Researcher: What is the starting design, and how does it sit?

The target is a Sphingomonas DUF6894 domain-containing protein: MPQYYFHIHNGSGLTPDEEGQDLPGPREAHAAALAGIRSLLAGEVDEGSLDLDGRLEITDALGEPVRTVPFAEAVAVTPPGRENR

The binder is a 63-residue minibinder: SLEDRIREYERLAREYARLVAAAGRDSEDGREYYRKYQHAKFKAKLNSIVLEERKKREEEEEE

The predicted pose of the binder on its target:
Amino acid sequence: MPQYYFHIHNGSGLTPDEEGQDLPGPREAHAAALAGIRSLLAGEVDEGSLDLDGRLEITDALGEPVRTVPFAEAVAVTPPGRENR
Amino acid sequence: SLEDRIREYERLAREYARLVAAAGRDSEDGREYYRKYQHAKFKAKLNSIVLEERKKREEEEEE
């Protein structure tokens, strides 16, 4: 089963994934990245903040780029309207 | 095991969340703890996805 690495790029810098994860293919790696990003963002929201300025870089076992997933791609954001008016 | 990895990353995420609160998120130490918190949360989720995939295959094999 192919192995994928999920490196986090955000305001804190680069957090490399040294462990990797076995997934059937790149489509599954992309879906896992979306789910993982959502888990991160949920934790931020629980703390009262949200920073969508980041991305996940997926590489294979050779270090070759497979896909880049912006955090904003993982969620649908509805900006506030003029609810008070 | 996958279950052990998930449990360990969840434990680390909780630990680093406490360290962030104690150090302050904008401090040098707090920013590093927050990065480690994010990594642990992300890895816990990834291992959970693989575990769920494994469970689906076991169910399809019928006993």

Modeller: All structures and binding outcomes here are computed, not measured. The binder's second helix lies across the target, setting F42 and L46 against nonpolar side chains. Binder R5, Y9 and K43 gather around target E19.

Researcher: What do binder substitutions R35Q and R57E do in the opening round?

Modeller: R35 rests on target S12 and hydrogen-bonds to T15; R57 grazes target P24. The pair is predicted to be neutral, so the parent sequence, the best so far, stays. Q35 only brushes that loop and E57 has no stable partner, suggesting both arginines are dispensable.

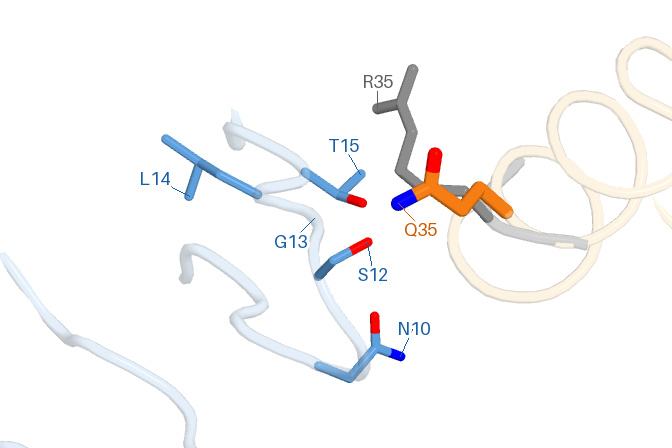
R35Q near target S12 and T15, with the old side chain gray, the new orange and target residues blue. Throughout, dashed lines are the polar contacts of just the one model drawn; the discussion ignores those that don't recur across predictions.

Researcher: And F42N?

Modeller: F42 nestles among target F6, I8, G36, L40 and L56. The substitution ranks worse. Asparagine hardly reaches them and is probably too polar for this greasy pocket.

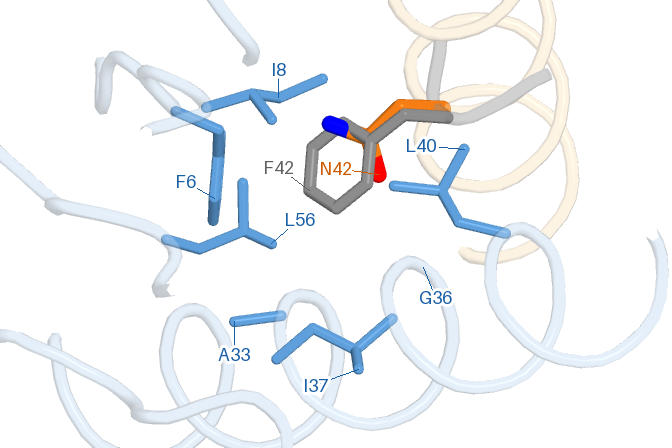
F42N among target F6, I8, L40 and L56.

Researcher: What about Y34R?

Modeller: Y34 skims target S12 and E44. The ranking is essentially unchanged, and the parent sequence stays. Arginine merely grazes S12, so the position seems peripheral.

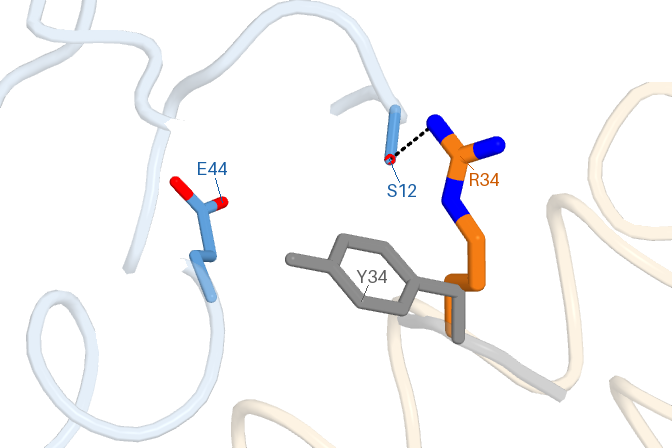
Y34R beside target S12 and E44.

Researcher: K45I with L46H?

Modeller: K45 lies on target A35, G36 and S39, and L46 on target F6 and A32. The pair underperforms in silico. I45 keeps only S39, while H46 retains its neighbors and hydrogen-bonds to A32's backbone. Burying a polar ring may cost more than that bond returns, though either substitution could be responsible.

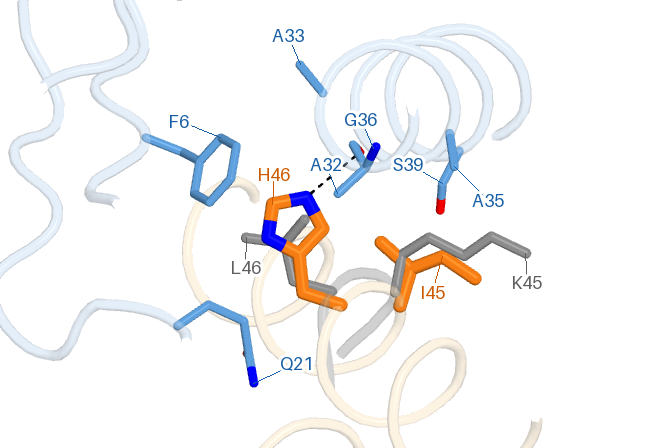
K45I and L46H near target F6, A32 and S39.

Researcher: How do R25Q and L46F fare?

Modeller: R25 brushes target E47 and S49; L46 sits on target F6 and A32. The variant comes out behind in the prediction. It cannot be placed reliably, so crowding by phenylalanine is only a guess.

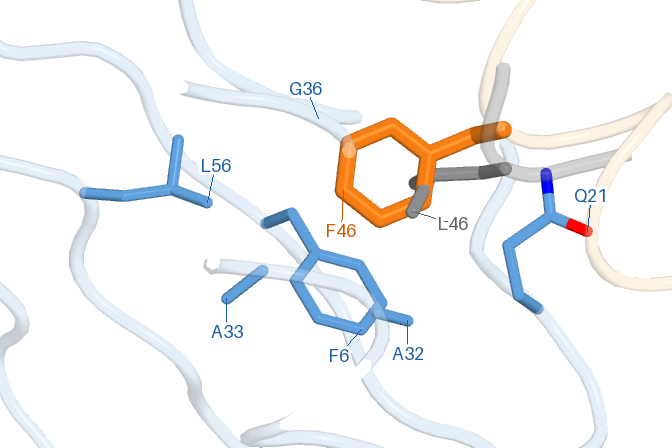
L46F near target F6, Q21 and A32.

Researcher: And H39Q with E62P?

Modeller: H39 leans on target T15, while E62 has no lasting contact. This variant outperforms in silico and becomes the parent sequence. Q39 keeps T15, reaches target I8 and hydrogen-bonds to the backbone of target P16. Binder P62 stays unengaged, so glutamine's flexible amide is the likelier cause, though it isn't tested alone.

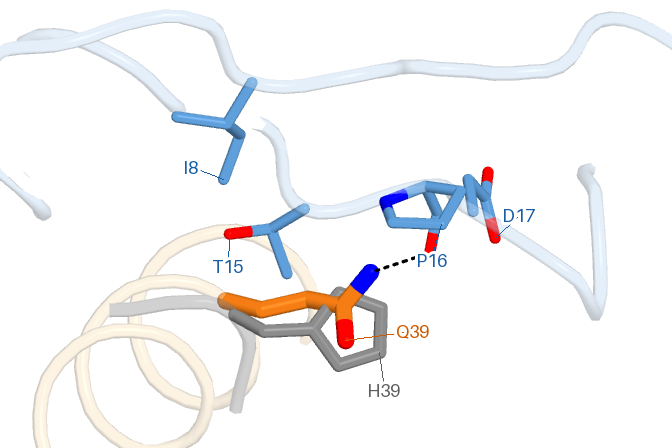
H39Q beside target I8, T15 and P16.

Researcher: What happens with Q38H and Q39V?

Modeller: Q38 hydrogen-bonds to target N10 and touches L40; Q39 has the contacts just described. The pair is expected to hurt. H38 shifts to target G43, and V39 keeps only target T15. Losing the amides' hydrogen bonds plausibly explains it.

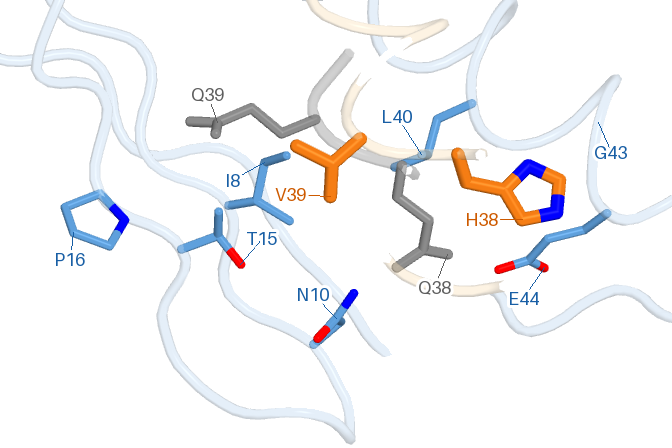
Q38H and Q39V near target N10, T15, P16 and G43.

Researcher: K45G plus E58A?

Modeller: K45 covers target A35, G36 and S39; E58 has no regular partner. The pair is predicted to be beneficial and is carried forward. G45 scarcely meets that helix, A58 stays free, and binder F42 regains target L40, a contact lost when Q39 arrived. Removing bulk may let the helices settle together, but neither substitution is isolated.

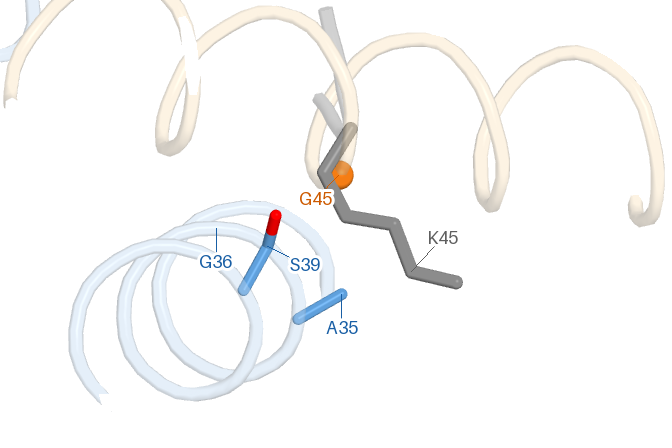
K45G facing target A35, G36 and S39.

Researcher: What does R31Q do?

Modeller: R31 makes no persistent target contact. The substitution ranks level with the parent sequence and isn't kept. Glutamine finds no partner either, which fits a position outside the interface.

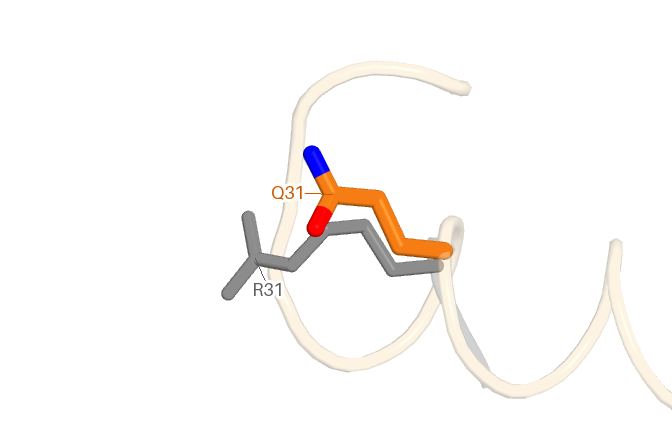
R31Q, with no target residue close enough to draw.

Researcher: F42D together with N47T?

Modeller: F42 fills the target pocket, now including A33 and I37, and N47 grazes target Q21. This round ranks far worse, with no trustworthy bound arrangement. Putting a charge in a nonpolar pocket is the probable cause, although T47 may contribute.

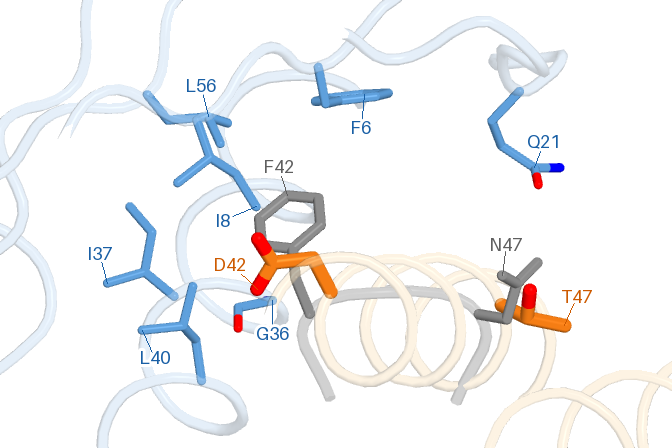
F42D and N47T laid onto the earlier design's pose, near target F6, I8, Q21 and L40.

Researcher: And K41R with L46H?

Modeller: K41 touches target S39 and hydrogen-bonds to it through its own backbone; L46 meets target F6, Q21 and A32. The pair is predicted to be deleterious. Yet R41 adds a salt bridge to target D46, and H46 keeps leucine's neighbors. Histidine's polarity is again a suspect, as is binder Y37 losing its hold on target G43.

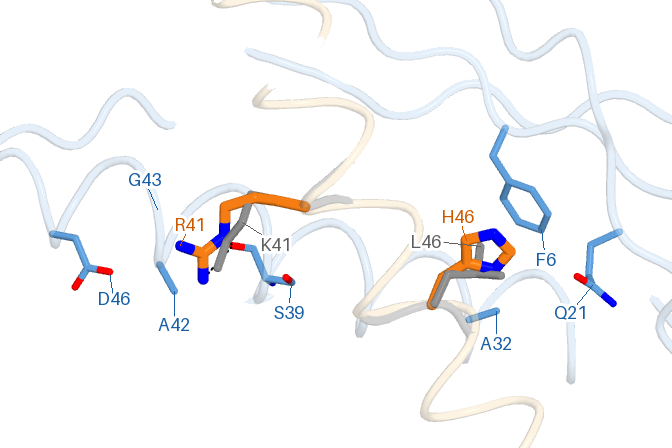
K41R and L46H near target F6, A32, S39 and D46.

Researcher: How about K43L and V50H?

Modeller: K43 forms salt bridges with target D17 and E19, and V50 rests on target L23. The variant underperforms in silico. Leucine cannot pair with those acids, and H50 only skims L23, so either loss could matter.

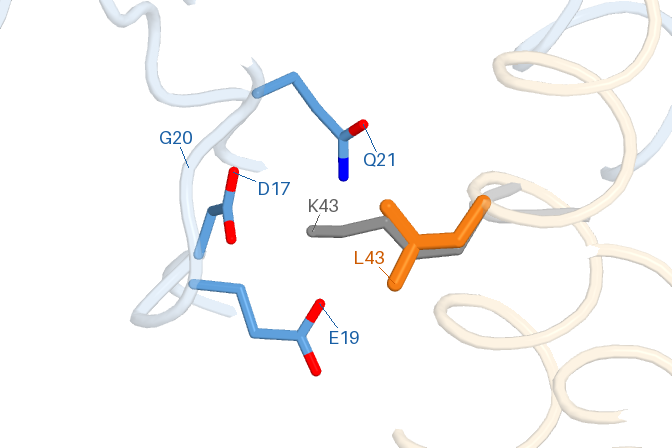
K43L beside target D17, E19 and Q21.

Researcher: R35A with L46G?

Modeller: R35 hydrogen-bonds to the backbone of target S12; L46 lies against target F6, Q21 and A32. Together the substitutions rank worse. Both new residues make only glancing contact. Since replacing R35 was tolerated earlier, losing leucine's packing is the likelier problem.

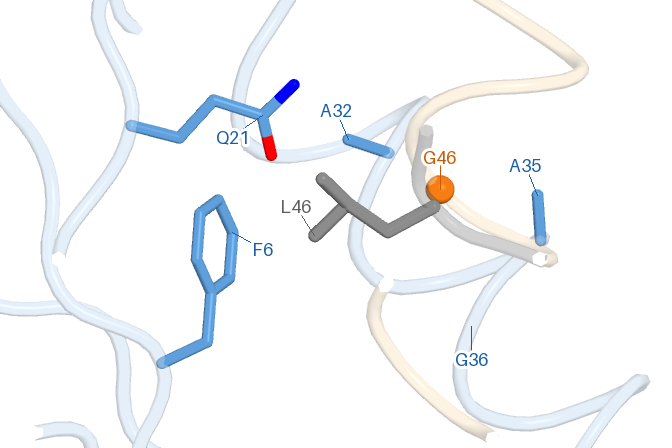
L46G near target F6, Q21 and A32.

Researcher: What about F42Y?

Modeller: F42 contacts target F6, I8, A33, G36, I37, L40 and L56. Tyrosine comes out far behind in the prediction. It loses just A33 and I37, which hardly explains so large a drop. Presumably the pocket accommodates its hydroxyl poorly.

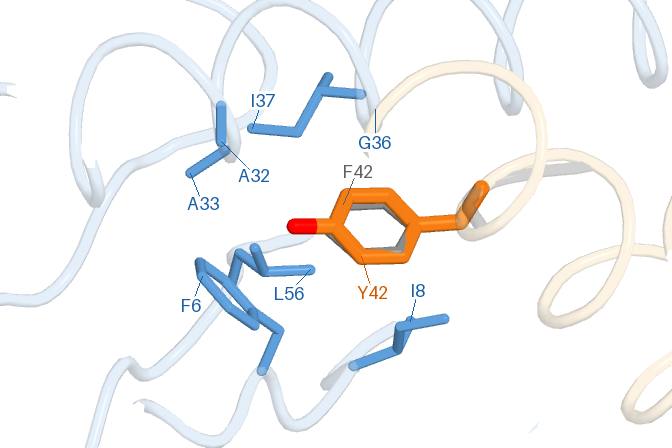
F42Y among target F6, I8, A33 and I37.

Researcher: And F42V?

Modeller: F42 starts in that same pocket. The substitution is predicted to be neutral, so phenylalanine stays. Valine still reaches target I8, G36, L40 and L56, suggesting that nonpolar character matters more here than an aromatic ring.

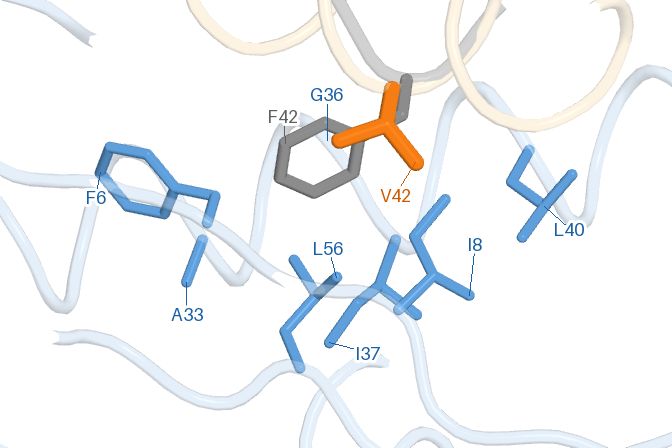
F42V among target I8, G36, L40 and L56.

Researcher: What does E8R do?

Modeller: E8, on the binder's first helix, has no stable target contact. The substitution ranks better and is kept. R8 forms a salt bridge with target E19, and binder N47 hydrogen-bonds to target Q21 again. A positive charge probably suits this acidic loop better than a negative one.

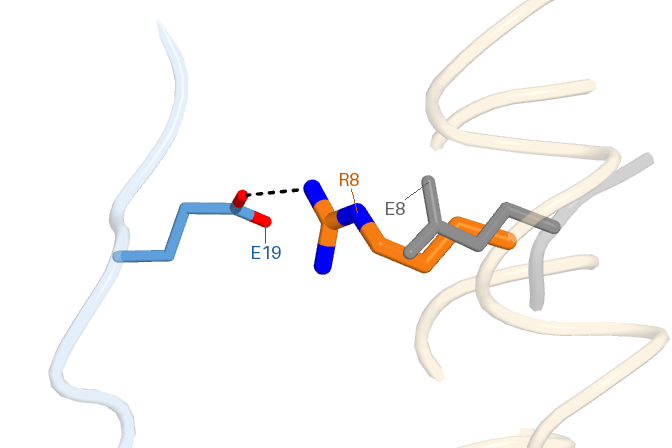
E8R beside target E19.

Researcher: Which design is best overall?

Modeller: The one carrying E8R, H39Q, K45G, E58A and E62P, which ranks far better than the start and has a confidently predicted interface: SLEDRIRRYERLAREYARLVAAAGRDSEDGREYYRKYQQAKFKAGLNSIVLEERKKRAEEEPE

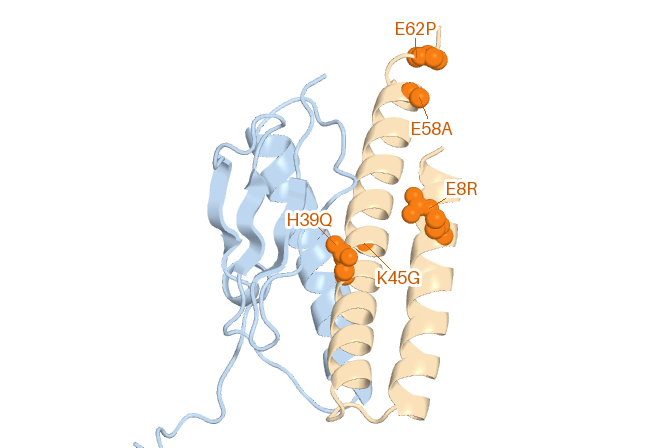
The final complex, with the target pale blue, the binder pale orange and side chains that differ from the start as orange spheres.

Researcher: So what does this target want from a binder?

Modeller: The predictions favor a nonpolar anchor at binder position 42, phenylalanine or valine, in the pocket lined by target I8, L40 and L56. Around it they favor positive side chains at binder 8 and 43, facing the target's acidic D17 and E19 loop, along with leucine at binder 46, hydrogen-bonding glutamines at 38 and 39, and glycine at 45. Apart from positions 8 and 42, these preferences rest on paired substitutions and are less certain.

They argue most strongly against polar or charged groups at 42, even tyrosine's hydroxyl. More tentatively, they disfavor histidine, phenylalanine or glycine at 46, and removing the charge at 43.